The target was a recombinase from Bacillota, or possibly one domain of it.

Target sequence: MFYKAFVEAYNAVVEKNEHFRTKWKEELESDDVLIKVTAKRFIGIFKDATIIEEFDVVLFFKVVEKIIALNEGFLIVSLLDGTEIEIE

Starting nanobody, numbered sequentially along the chain: EVQLVESGGGLVEAGGSLRLSCVASGLTFSSYSMAWFRQVPGQEREFVSHIDQFDGTTYYADSVKGRFTISRDNAKNAMYLQMNELKPDDTAVYYCAATSADLHHIGKPVLYSFWGQGTQVTVSS

Predicted starting complex, target first:
């Protein structure tokens, strides 16, 4: 179910917050307006974020681009900033 | 356009060493995990090594542990594979692969988004 996939992907970003904050801060210097705006939005969303336990539909539409089902049963959550997370 | 270009393959005698390079373009290199796979004709691609995008943690297939060393240089958009104590069984085409995904199953080719065209390594006895 994609609800669990989102919760897992969101929490993976929260747990690696220093890496992603650094990525988004670098993207603030991009010549691409969409990249800059998305980076600023993601910095704001994840600034004080904590682990979630339940699906949040508003948060889902703020961050998720798509969920990709690959061969052999693997799942990838793709976020609007280009971040990708494999789901266990 | 993303491109991964391998180099450094060749013919070497058993016990010898080679250093493979993979240079990437068209992507933000520091945001990608990188891997080496190898393939013998008629067989599936086999995982060799992986270096992650987060802290540079390295992983190796059991068959190459202690002999091969993966490394990366983000300033040069490059990944390397130092191959020591080469054996005839290491003969294969070696492929550079990249993914921006945070992976759990690092040895699965389907999880990598970009691939080089390969460099031949041949180890003679």
């Amino acid at each position: 179910m994609f609800y669990k996939a989102f919760v897992e992907a969101y929490n993976a970003v929260v747990e690696k917050n220093e890496h992603f904050r650094t990525k988004w801060k670098e993207e603030l210097e991009s010549d691409d307006v969409l990249i800059k705006v998305t980076a600023k939005r993601f910095i704001g969303i994840f600034k004080d974020a904590t682990i979630i336990e339940e699906f949040d539909v508003v948060l889902f539409f703020k961050v998720v681009e798509k969920i990709i089902a690959l061969n052999e049963g693997f799942l990838i959550v793709s976020l609007l900033d280009g971040t990708e997370i494999e789901i266990e | 356009e993303v491109q991964l270009v391998e180099s450094g393959g060749g013919l070497v005698e058993a016990g010898g060493s080679l250093r493979l390079s993979c240079v990437a373009s068209g992507l933000t290199f520091s945001s990608y995990s990188m891997a080496w796979f190898r393939q013998v004709p008629g067989q599936e691609r086999e995982f060799v090594s992986h270096i992650d995008q987060f802290d540079g943690t390295t992983y190796y297939a059991d068959s190459v542990k202690g002999r091969f060393t993966i490394s990366r240089d983000n300033a040069k958009n490059a990944m390397y594979l130092q191959m020591n104590e080469l054996k005839p069984d290491d003969t294969a085409v070696y492929y550079c692969a990249a993914t921006s995904a945070d992976l759990h199953h690092i040895g699965k080719p389907v999880l990598y988004s970009f691939w080089g065209q390969g460099t031949q390594v041949t180890v003679s006895s």

All structures and binding outcomes here were predicted by computer, and none was measured.

## Mutant 1

The L103->S mutant was predicted to bind far more weakly than the starting design. In CDR3, L103 had only grazed target E86, yet with serine there the nanobody could not be placed reliably on the target. So slight a contact does not explain this, though leucine may have supported the loop's shape.

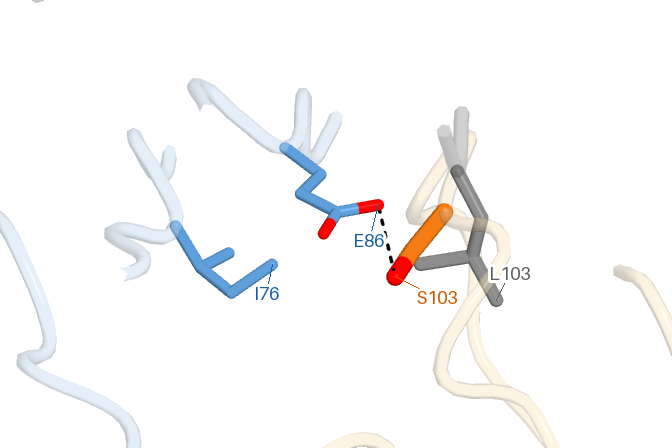
L103->S near target I76 and E86, with the old side chain gray, the new one orange and target residues blue. These views use one predicted model apiece and draw its polar contacts as dashes; the text counts only contacts that most of the models share.

## Mutant 2

H105->S seemed to leave predicted affinity intact, and was not kept. Like histidine, serine at this CDR3 position rested against target F74 and hydrogen-bonded to target E86, including through its backbone. Packing against E86 was lost, but a small polar residue apparently sufficed.

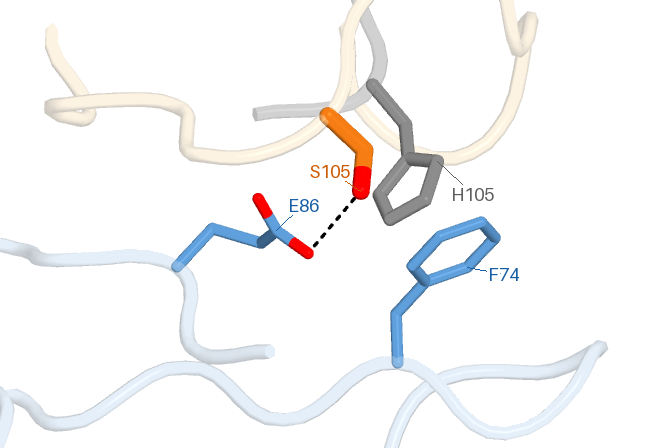
H105->S beside target F74 and E86.

## Mutant 3

With D102->I, predicted affinity rose sharply, and this became the best design so far. The CDR3 aspartate had formed a salt bridge with target K16. Isoleucine gave that up and packed against target A12 and F20, while keeping the contact with I85 and the backbone hydrogen bonds to E84 and E86 on a target strand. Covering these nonpolar side chains was probably worth more than the salt bridge, since burying a charge costs it favorable interactions with water.

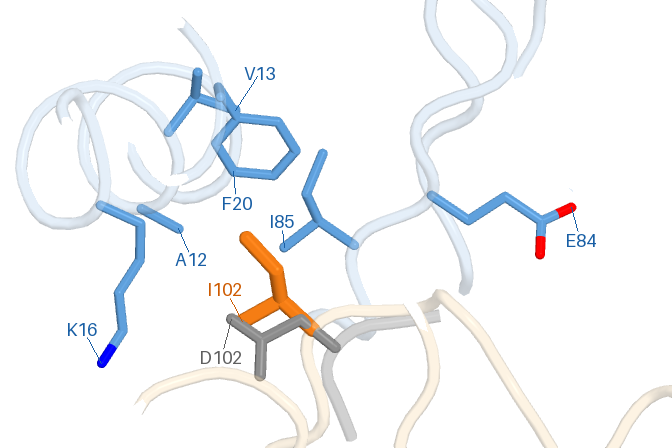
D102->I among target A12, K16, F20, E84 and I85.

## Mutant 4

The effect of Q53->V on predicted binding was negligible, so glutamine stayed. Both residues at this CDR2 position lay against H19 on a target helix, suggesting that the contact did not require a polar side chain.

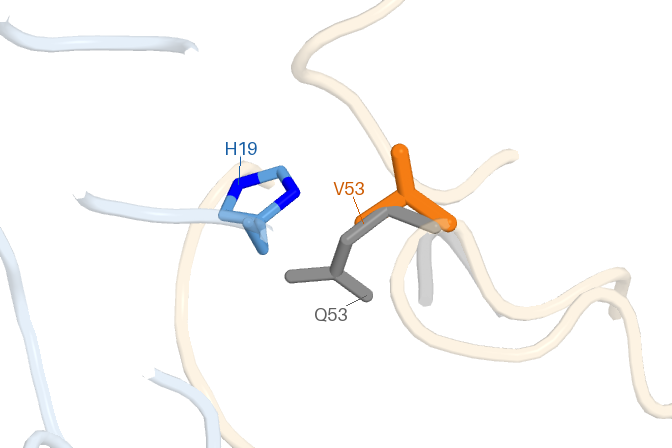
Q53->V next to target H19.

## Mutant 5

The mutant combining I102->D and H104->T was predicted to bind far more weakly than the best design so far. Aspartate recovered the salt bridge to target K16 but lost the packing on A12 and F20. Threonine kept a backbone hydrogen bond to target E86 and bonded to E88, but lacked histidine's bond to E8 and its packing on E86 and I87. Reversing the earlier gain at 102 could account for much of the drop, leaving threonine's share unknown.

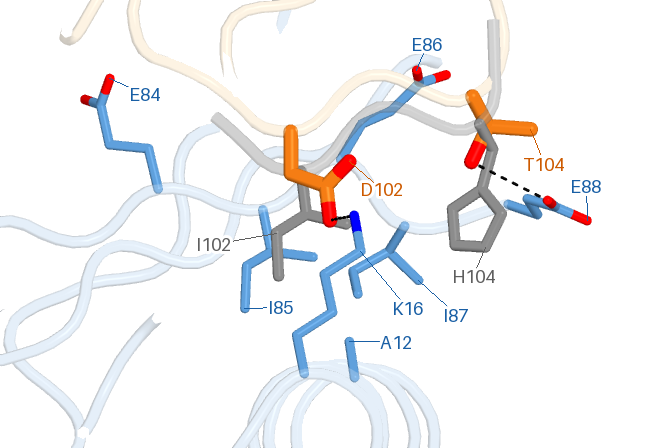
I102->D and H104->T with target A12, K16 and E84 through E88.

## Mutant 6

Together, the CDR3 mutations A101->K and L111->N seemed to diminish predicted affinity greatly. Lysine added a salt bridge to target E84, where alanine had simply packed. Asparagine lost leucine's contact with target F74, and the neighboring binder residue V110 came away from L70 and F74. Uncovering that hydrophobic patch plausibly outweighed the new charge pair, although neither mutation was tried alone.

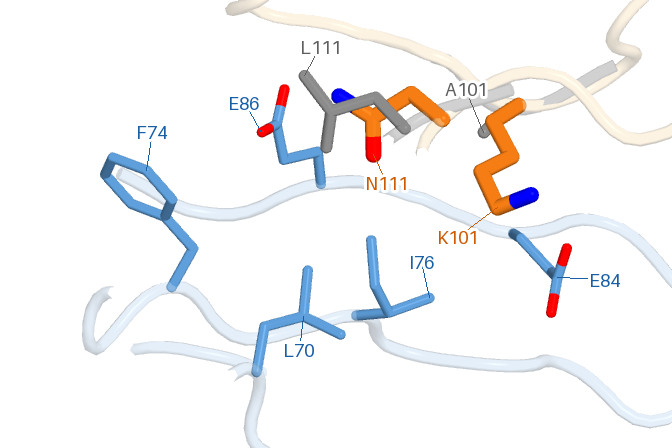
L111->N and A101->K with target L70, F74, I76, E84 and E86.

## Mutant 7

With I102->F, predicted affinity fell, and isoleucine stayed. The ring kept contact with target F20 and I85 but lay against K16 and H19 instead of A12, while binder H104 lost its hydrogen bond to target E8. In this background, the larger side chain may have fitted less comfortably.

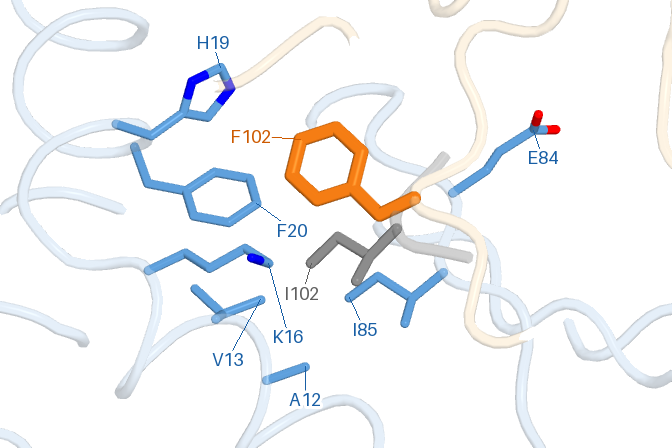
I102->F among target A12, K16, H19, F20 and I85.

## Mutant 8

The combined effect of S30->N, Q53->N, F54->W and L103->S was a large loss of predicted binding. Beforehand, binder S30 had brushed target H19, Q53 had packed on it, and F54 had lain against K16 and H19. The mutant had no dependable bound arrangement in which to compare contacts. L103->S had done the same alone, so the result said little about the other mutations.

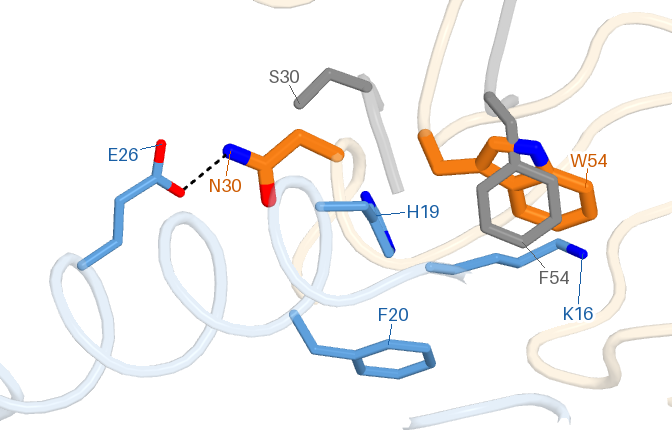
F54->W and S30->N with target K16, H19, F20 and E26.

## Mutant 9

The mutant carrying I102->L, L103->N, H104->N and S113->K was expected to bind far more weakly than the best design so far. It altered the CDR3 stretch that ran along target E84 to E86, plus a serine that scarcely reached E84, and no convincing complex emerged. No single mutation could be blamed, but this again followed a polar replacement of L103.

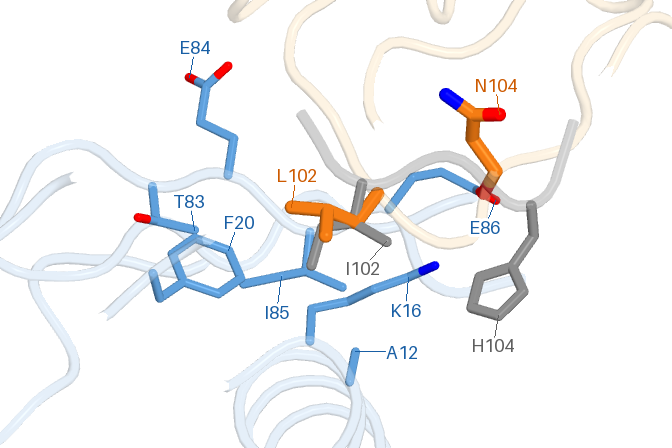
I102->L and H104->N with target A12, K16, F20 and T83 through E86.

## Mutant 10

S31->N seemed to enhance predicted affinity, giving a new best design so far. In CDR1, serine had only skimmed target H19 and K23, whereas asparagine packed against K23. Its extra length probably helped it reach that helix. Binder I102 also gained contact with target V13, and H105 with E88.

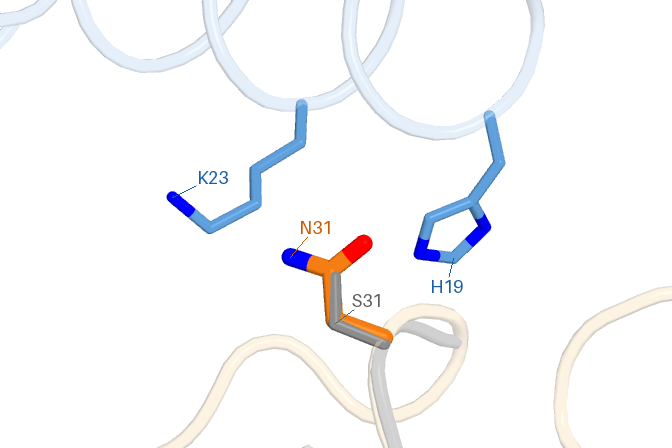
S31->N beside target H19 and K23.

## Mutant 11

With V110->L, predicted affinity stayed put, and the mutation was not kept. This CDR3 leucine covered target L70 and F74, as valine had, and also reached N71 and E72. Touching those polar neighbors apparently added little.

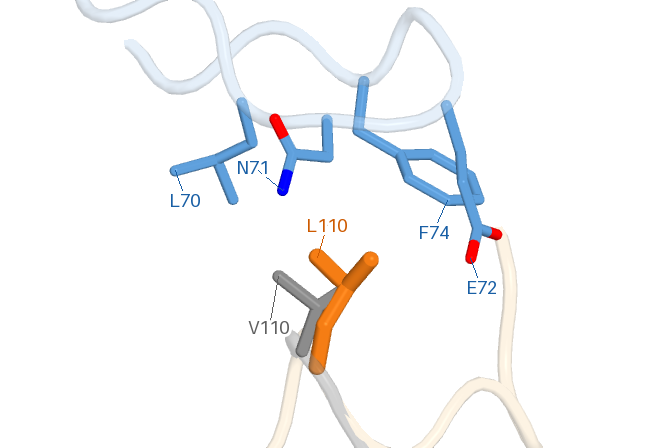
V110->L against target L70, N71, E72 and F74.

## Mutant 12

The effect of I102->F, now alongside N31, was to leave predicted binding about the same, so isoleucine again stayed. Phenylalanine traded target A12, V13 and I85 for K16, H19 and T83, retaining F20 and the backbone hydrogen bonds. The contacts do not clearly explain why it was tolerated here and not earlier. In neither setting did the extra bulk help.

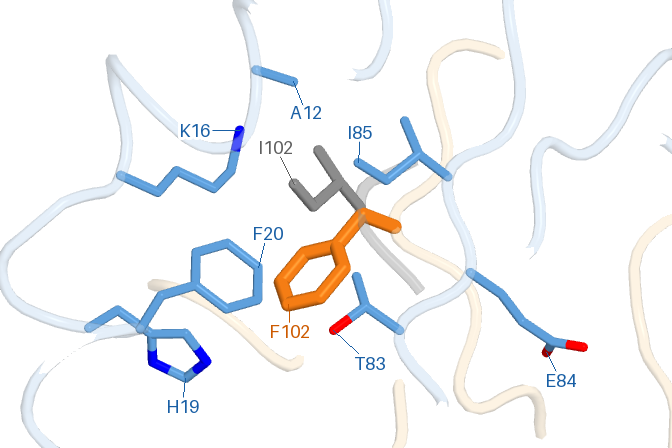
I102->F among target A12, K16, H19, F20, T83 and I85.

## Mutant 13

The mutant combining T28->I, N31->R, G107->D and V110->L was predicted to bind more tightly, and all its mutations were carried forward. Arginine kept the packing on target K23 and added salt bridges to E26 and E27, an acidic pair suited to its long, positive side chain. Binder I28 and D107 made no lasting target contact, and L110 covered the same L70 and F74 as valine. Arginine was thus the likeliest contributor, but it was not tested separately.

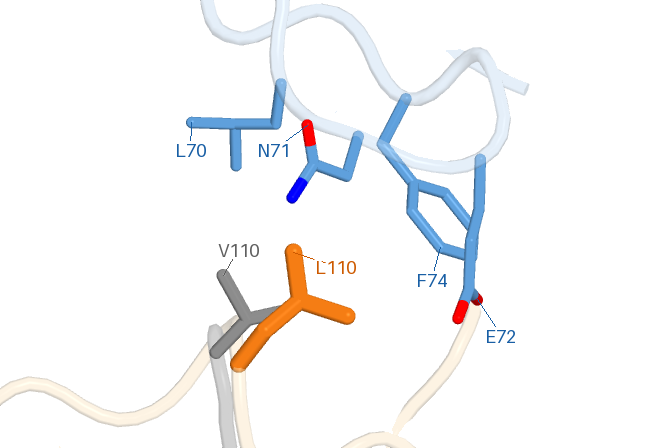
V110->L with target L70, N71, E72 and F74.

## Mutant 14

R31->W with H105->S seemed to enhance predicted affinity, and the pair entered the best design so far. Tryptophan gave up the salt bridges but packed on target K23 and E27 and hydrogen-bonded to E26. Its broad ring can cover the hydrocarbon stems of charged residues while its NH donates a hydrogen bond. Serine preserved the F74 contact and the hydrogen bonds to target E86. Its earlier neutral result pointed toward tryptophan as the source of the gain, though the background had changed.

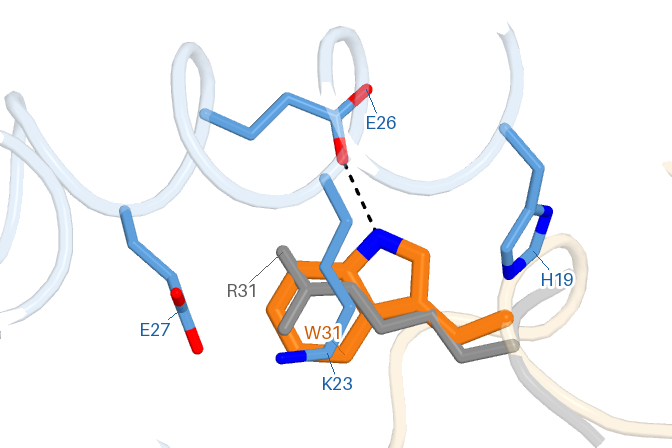
R31->W against target H19, K23, E26 and E27.

## Mutant 15

With W31->S, predicted affinity decreased, so tryptophan stayed. Serine still touched target K23 but reached neither E26 nor E27. This single mutation supported the inference that position 31 benefited from a side chain large enough to extend along the helix.

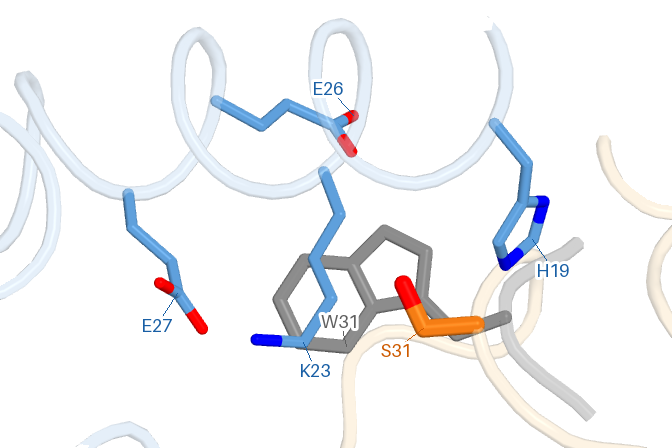
W31->S beside target H19, K23, E26 and E27.

## Mutant 16

The effect of F54->W was to reduce predicted binding, and phenylalanine stayed. Tryptophan retained the CDR2 contacts with target K16 and H19 and added F20, while binder Q53 gained a hydrogen bond to H19. These contacts do not explain the loss, but they show that touching more of the target need not improve a design.

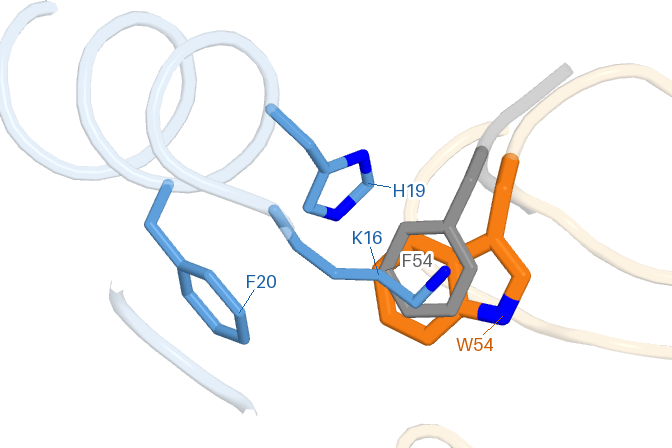
F54->W against target K16, H19 and F20.

## The resulting design

The best design overall was mutant 14, carrying T28->I, S31->W, D102->I, H105->S, G107->D and V110->L. Its complex was modelled confidently, and it was predicted to bind far more tightly than the start.

Final sequence: EVQLVESGGGLVEAGGSLRLSCVASGLIFSWYSMAWFRQVPGQEREFVSHIDQFDGTTYYADSVKGRFTISRDNAKNAMYLQMNELKPDDTAVYYCAATSAILHSIDKPLLYSFWGQGTQVTVSS

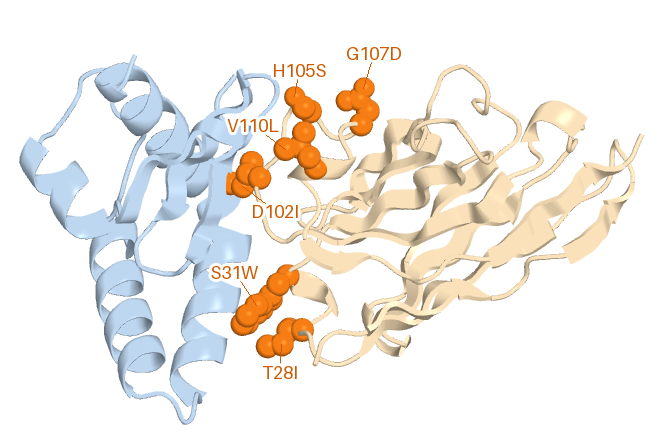
The whole final complex, with the target pale blue, the binder pale orange and the side chains that differ from the start as orange spheres.

## What this target wants

The predictions favored a CDR3 whose backbone paired with target E84 and E86, with a hydrophobic side chain at binder position 102 against target A12, F20 and I85. Isoleucine served best, and phenylalanine was at most its equal. Binder H104 supplied hydrogen bonds around the same strand, while position 105 accepted histidine or serine. Valine or leucine at 110, together with L111, covered the target patch at L70 and F74.

On the helical side, the predictions favored a large residue at binder position 31 that reached target K23, E26 and E27, with tryptophan in the best design. Phenylalanine at 54 suited target K16 and H19, and position 53 accepted glutamine or valine.

They argued against aspartate at 102, serine at 31, tryptophan at 54 and polar replacements for L103, despite that leucine's slight contact. A polar residue at 111 also looked unfavorable, though it was tried only in combination. Overall, well-fitted packing tended to fare better in these predictions than salt bridges.